Minibinder variants against Clostridium botulinum small ribosomal subunit protein uS8

Target sequence: MVMTDPIADLLTRVRNANAVKHEVVEVPSSNVKKAITNILLQEGYIKNIEEYNDGVVPMLRISLKYGANNERVITGIKRISKPGLRVYCKKDEVPKVLNGLGVAVISTSKGLVVDREARKDGLGGEVLCYVW

Starting binder: DEVEENKEGLAEFKEALQILAKKYPKFERKFLKVVREIDAKIAGEPSDKDFHEMMNKFNEVVEELLAQ

Modelled complex:
């Protein structure tokens, strides 16, 4: 990928680590990455988030979550809106992921929220990704 | 790779529908119809449009189950 897409970078690293069942993922921090990982924590997809510095580079340490049978809690992640092709939804068109078993992360005027919160507050926005 | 992401995601939808088909025999035929459509997409090179088409069909059949 030639253009910068920090959301795609984060999601790819989480997806790859999750696929091989690593315990943690460490990525350079940014405001949007923090917002997305906080949603993952809030929704129960990850176990913990830690912020730290690697020298002068701010970092996020994301503790991945697995069930009692070492089953993945995150089963899939898909980047939706991309720098080359933005995807938006109106307040009455907020997508459902697996009929509510997953979430859509929506960038709204109030910040990043999950699809159910966007519907509750009557907000549309940019559909960043799906997680399930 | 977008195609591989879509195949992996569609495979997850398929697995979920297969589990539901076993739990809800009344809806087995409807769930397995969507599974066959997913298999057809996976056999090719599913686009983001194909992914969303299958997700919408997943949502539809599960909503019918919950409406009982």
């Amino acid at each position: 990928m030639v253009m910068t897409d920090p959301i795609a970078d984060l999601l790819t690293r989480v997806r790859n680590a999750n696929a091989v069942k690593h315990e943690v993922v460490e990525v350079p921090s940014s405001n949007v990455k923090k917002a997305i990982t906080n949603i993952l924590l809030q929704e129960g997809y990850i176990k913990n988030i830690e912020e730290y510095n690697d020298g002068v580079v701010p970092m996020l340490r994301i503790s991945l979550k697995y069930g009692a049978n070492n089953e993945r809690v995150i089963t899939g992640i898909k980047r939706i809106s991309k720098p080359g092709l933005r995807v938006y939804c109106k307040k009455d068109e907020v997508p459902k992921v697996l009929n509510g078993l997953g979430v859509a992360v929506i960038s709204t005027s109030k910040g990043l929220v999950v699809d159910r919160e966007a519907r509750k507050d009557g907000l549309g926005g940019e559909v960043l990704c799906y997680v399930w | 790779d977008e195609v591989e992401e879509n195949k992996e995601g569609l495979a997850e939808f398929k697995e979920a529908l297969q589990i539901l088909a076993k739990k809800y025999p009344k809806f087995e035929r409807k769930f397995l119809k969507v599974v066959r459509e997913i298999d057809a997409k996976i056999a090719g090179e599913p686009s983001d449009k194909d992914f969303h088409e299958m997700m919408n069909k997943f949502n539809e059949v599960v909503e019918e189950l919950l409406a009982q």

Every structure and binding outcome described here comes from computational prediction, and none is measured.

1. Predicted binding to the target under M55E is severely impaired. In the starting design, Met55 on binder helix 3 rests against the target's Val97 and Tyr130. With glutamate there, no reliable binding pose emerges, probably because burying a charge against these side chains is costly. A mutation is carried forward only if it improves the prediction, so the start remains the parent sequence.

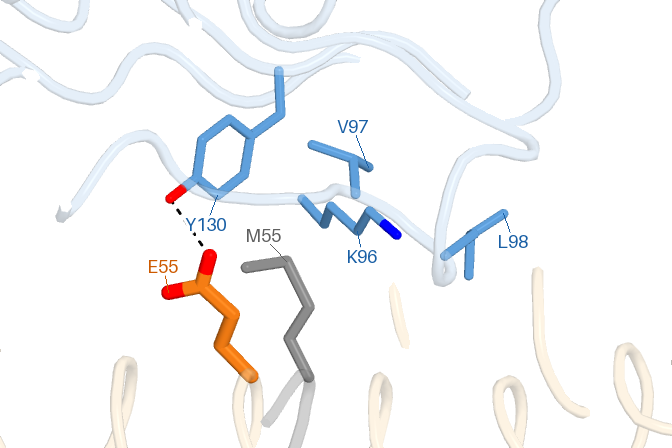
M55E, with the old side chain in gray, the new one in orange, and target residues Lys96, Val97, Leu98 and Tyr130 in blue. These views use one predicted model apiece and draw its polar contacts as dashes; some don't hold up in repeat predictions, and the text doesn't count them.

2. M55Y yields a binder expected to grip the target far less firmly than the parent sequence. Again the complex cannot be modelled with confidence. Tyrosine offers plenty of nonpolar surface, but its rigid ring may not fit where flexible methionine lies against target Val97 and Tyr130.

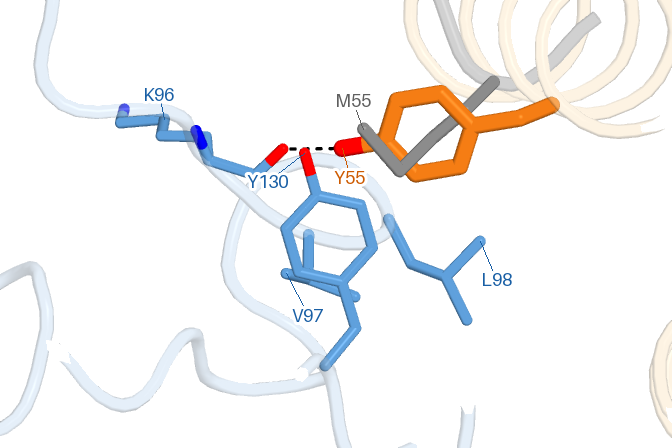
M55Y beside target residues Lys96, Val97, Leu98 and Tyr130.

3. On this prediction, F13L would make binding stronger. Phe13 on binder helix 1 contacts the target's Leu98 and Trp132, while leucine keeps only Trp132. Nearby, binder Glu12 gains a salt bridge to target Arg15 and packing against Gly76, and binder Glu5 switches its salt bridge from target Arg15 to Lys82. The smaller side chain may let the helix settle more favorably. F13L joins the parent sequence.

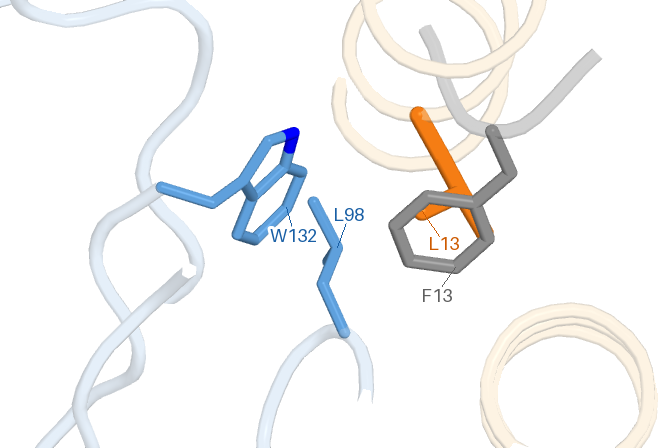
F13L with target residues Leu98 and Trp132.

4. Modelled binding under F58H is greatly impaired. Phe58 on binder helix 3 leans on the target's Leu98, and the histidine variant has no dependable placement on the target. A smaller, more polar ring is presumably a poor partner for leucine.

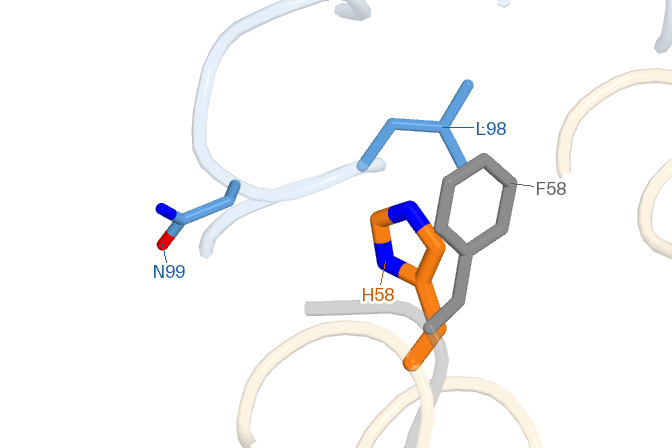
F58H near target residues Leu98 and Asn99.

5. E12P gives a binder predicted to hold the target less firmly than the parent sequence. Glu12 on binder helix 1 forms a salt bridge with target Arg15, packs against Gly76 and Trp132, and hydrogen bonds to the Ile77 backbone, while its own backbone bonds to Trp132. Proline trades all this for contact with target Thr75, and neighboring contacts rearrange. Losing both the carboxylate and a regular helical backbone likely contributes.

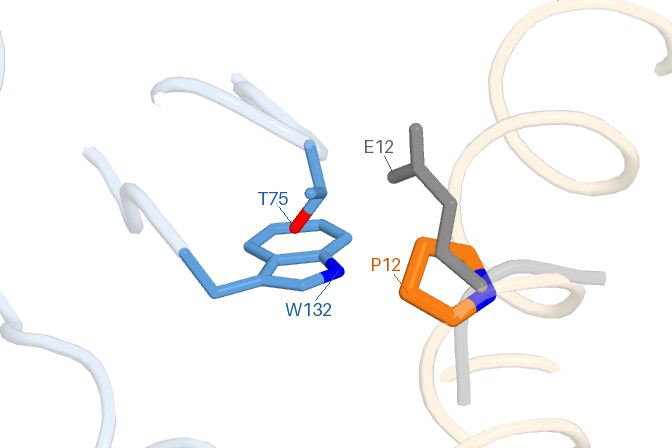
E12P, with the old binder laid onto the new pose, beside target residues Thr75 and Trp132.

6. E8Q would make binding stronger, according to the prediction. Glu8 on binder helix 1 has a salt bridge to the target's Arg15, whereas glutamine simply packs against it. The contacts alone do not explain the gain, though with binder Glu12 already paired to that arginine, another negative charge may be unnecessary. E8Q is carried forward alongside F13L.

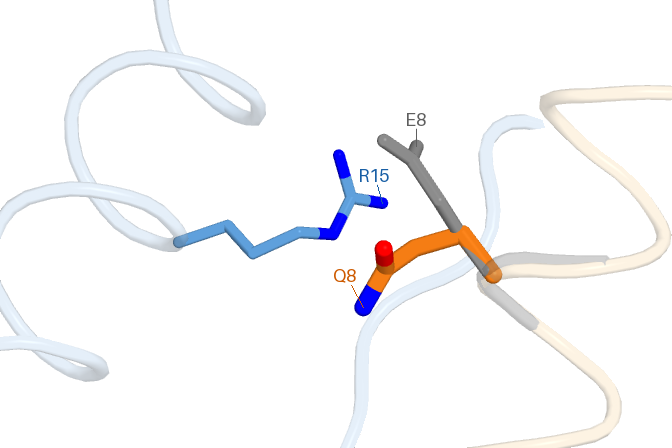
E8Q next to target residue Arg15.

7. Computed binding under H52Y is impaired. His52 on binder helix 3 both hydrogen bonds to and packs against the target's Tyr130. Tyrosine gives up that partner and touches target Ile80 instead, suggesting that the longer side chain cannot reproduce histidine's geometry.

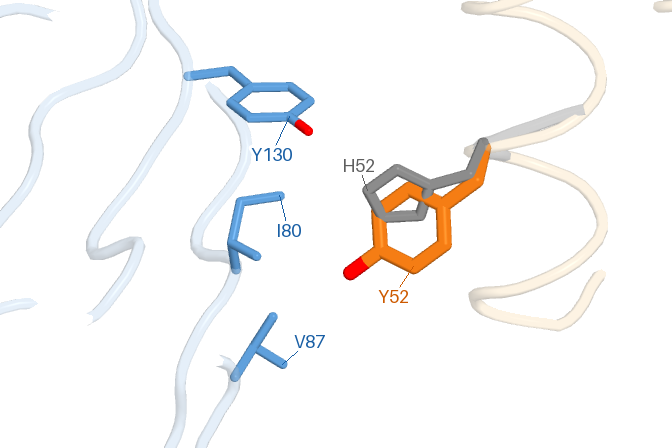
H52Y among target residues Ile80, Val87 and Tyr130.

8. L13W yields a binder with a far looser predicted grip than the parent sequence. Tryptophan reaches target Leu98 as well as Trp132, as the original phenylalanine does. However, binder Gln8 loses its packing on target Arg15, binder Glu12 loses its salt bridge there, and binder Glu5 swings back from target Lys82 to Arg15. This partly reverses the changes seen with F13L, so bulk here seems to disturb helix 1.

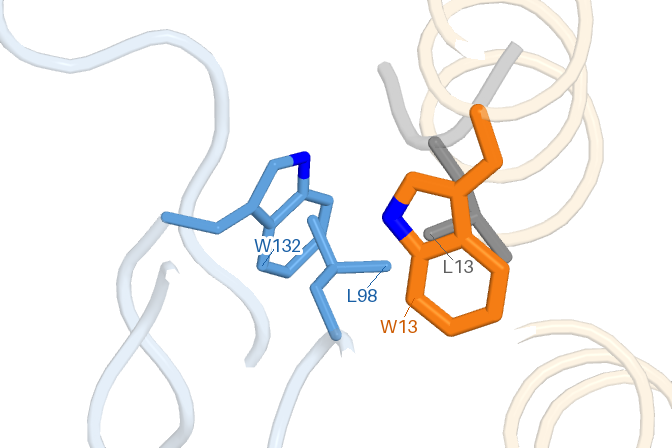
L13W with target residues Leu98 and Trp132.

9. On this prediction, M55W would make binding much weaker. In the current parent sequence, Met55 contacts the target's Val97, Leu98, Tyr130 and Trp132. Tryptophan keeps all but Leu98, while binder Asn59 loses its hydrogen bonds to the backbone of target Leu98 and Asn99. The large ring may push helix 3 away from that loop.

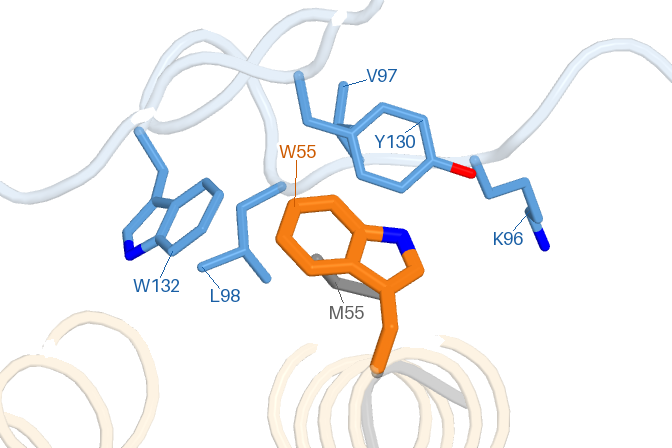
M55W amid target residues Lys96, Val97, Leu98, Tyr130 and Trp132.

10. Binding under A16G is predicted to be badly impaired. Ala16 on binder helix 1 only grazes the target's Thr75, Leu98 and Trp132, and glycine retains just a faint contact with Thr75. That is a small contact change for so large an effect. Glycine may destabilize the helix as well as leave a gap.

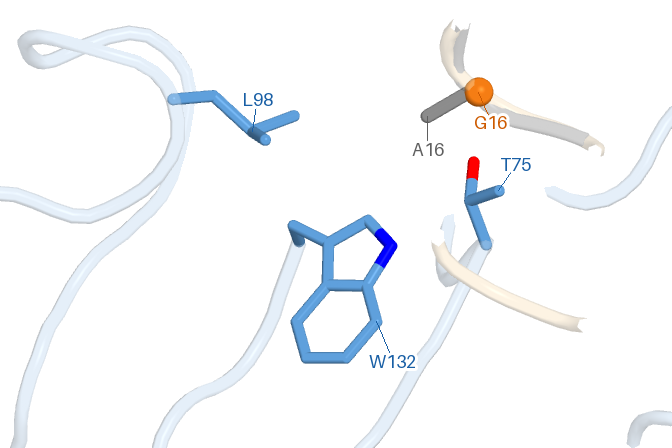
A16G facing target residues Thr75, Leu98 and Trp132.

11. F51M produces a binder expected to hold on much less firmly than the parent sequence. Phe51 on binder helix 3 sits against the target's Lys78, Tyr130 and Trp132, and with methionine the binding mode becomes uncertain. Both residues are hydrophobic, so this site probably depends on the ring's broad, flat shape.

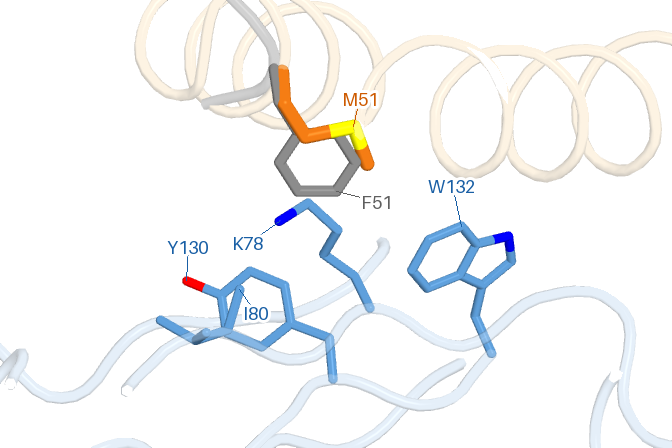
F51M with target residues Lys78, Ile80, Tyr130 and Trp132.

12. As modelled, V62M would make binding weaker. Either side chain at this position on binder helix 3 contacts the target's Asn99 and Leu101. The losses occur elsewhere: binder Leu13, Glu15 and Met55 lose their packing against target Trp132, Thr75 and Tyr130, respectively. The longer side chain may shift the whole binder.

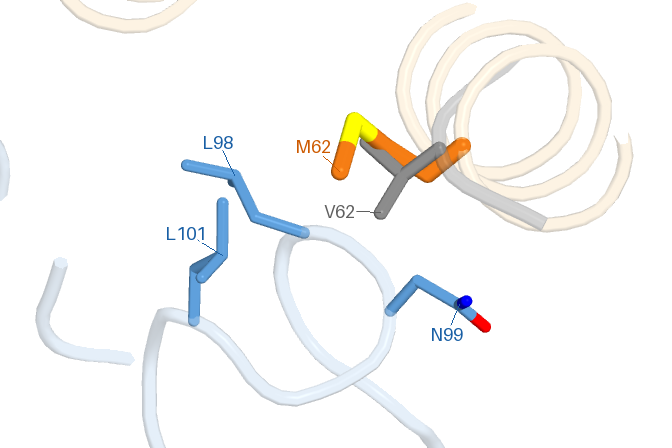
V62M beside target residues Leu98, Asn99 and Leu101.

13. Predicted binding under N6Y is sharply impaired. Asn6 on binder helix 1 hydrogen bonds to the target's Lys78. Tyrosine merely brushes that lysine, and binder Asp48 loses its salt bridge to it too. The compact amide plausibly helps hold the lysine where the aspartate can reach it.

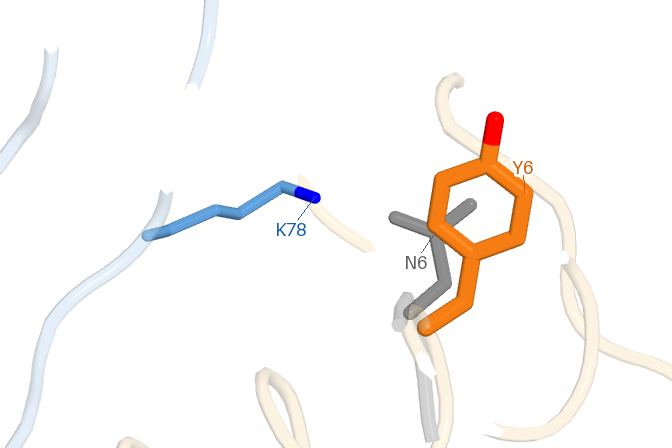
N6Y next to target residue Lys78.

14. H52L yields a binder computed to grip far less firmly than the parent sequence. Leucine still lies against target Tyr130 but cannot hydrogen bond to it, and binder Leu13, Glu15 and Val62 each lose packing. Since H52Y also gives up this bond, it appears to matter for positioning the binder.

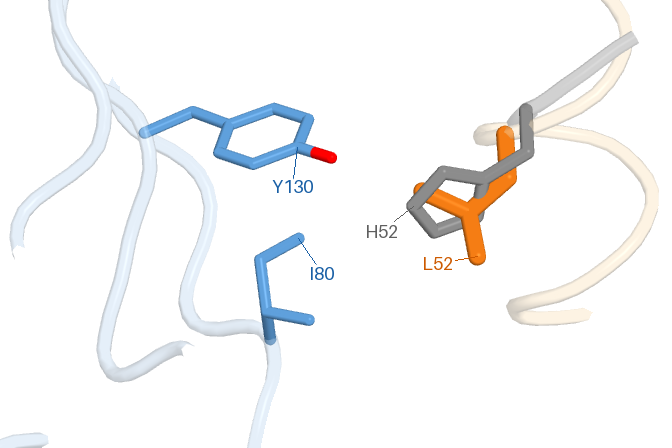
H52L with target residues Ile80 and Tyr130.

15. The prediction is that N59D would make binding much weaker. Asn59 on binder helix 3 hydrogen bonds to the backbone of target Lys96, Leu98 and Asn99. Aspartate loses the Lys96 bond and the packing against Asn99. Although similar in shape, it lacks asparagine's donor NH2, and its charge is probably unwelcome near backbone carbonyls.

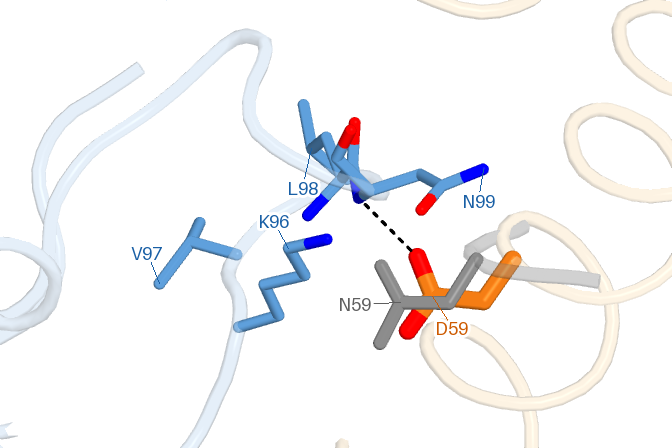
N59D alongside target residues Lys96, Val97, Leu98 and Asn99.

16. Modelled binding under A16F is impaired. Phenylalanine turns alanine's light touches into full contacts with target Thr75, Leu98 and Trp132, and adds Leu101. In exchange, target Trp132 loses its hydrogen bond with the backbone of binder Glu12 and its packing with binder Leu13. The ring seems to gain contacts by displacing more useful ones.

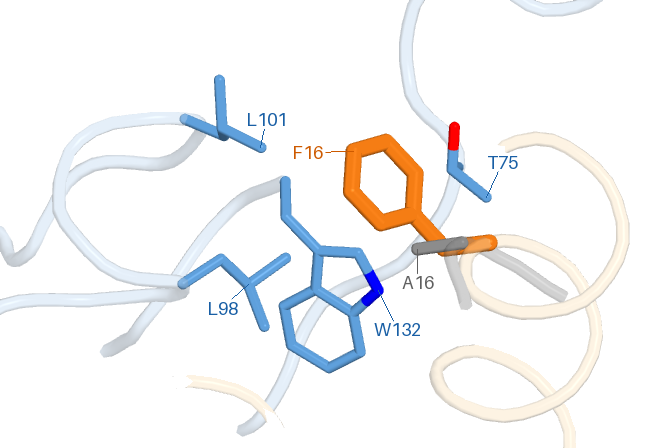
A16F among target residues Thr75, Leu98, Leu101 and Trp132.

17. L66Q yields a binder predicted to grip the target far more firmly than the parent sequence. Leu66, near the end of binder helix 3, hardly reaches the target's Asn99. Glutamine hydrogen bonds to both its backbone and its side chain, and binder Val62 gains contact with target Leu98. A long amide side chain likely suits this polar part of the loop and secures the helix end. L66Q is kept.

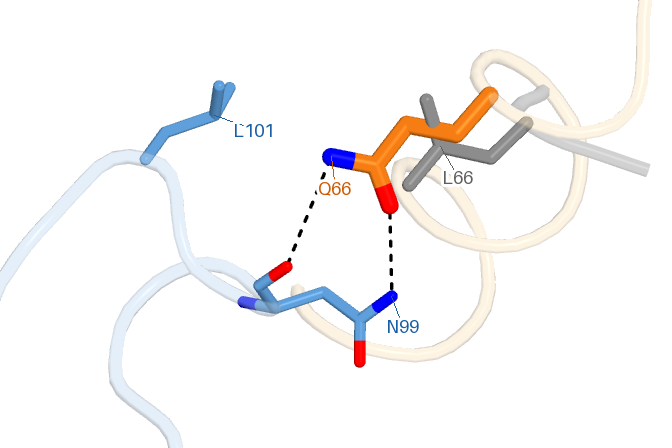
L66Q near target residues Asn99 and Leu101.

The highest-ranked variant is E8Q/F13L/L66Q, which has a confidently modelled interface and far better predicted binding than the start.

Final binder: DEVEENKQGLAELKEALQILAKKYPKFERKFLKVVREIDAKIAGEPSDKDFHEMMNKFNEVVEELQAQ

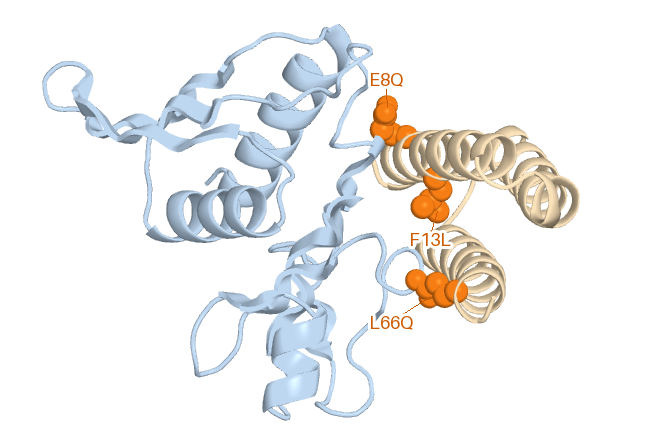
The whole final complex, with the target in pale blue, the binder in pale orange, and the E8Q/F13L/L66Q side chains as orange spheres.

Against this target, the predictions favor a closely fitted hydrophobic center on binder helix 3. That means an aromatic Phe51 against target Lys78, Tyr130 and Trp132, a flexible Met55 against target Val97, Leu98 and Tyr130, and a nonpolar Phe58 and compact Val62 around target Leu98. On binder helix 1 they favor modest size, with leucine over an aromatic at position 13 and alanine at 16.

Around that center, they favor well-matched polar groups: binder His52 for target Tyr130, the amides of binder Asn59 and Gln66 for the target loop from Lys96 to Asn99, and binder Asn6 for target Lys78. Beside target Arg15, the preferred binder pair is an acidic Glu12 and a neutral Gln8. They disfavor charge at binder positions 55 and 59, extra bulk at 6, 13, 16, 55 and 62, proline at 12 or glycine at 16, and trading a hydrogen bond for packing alone.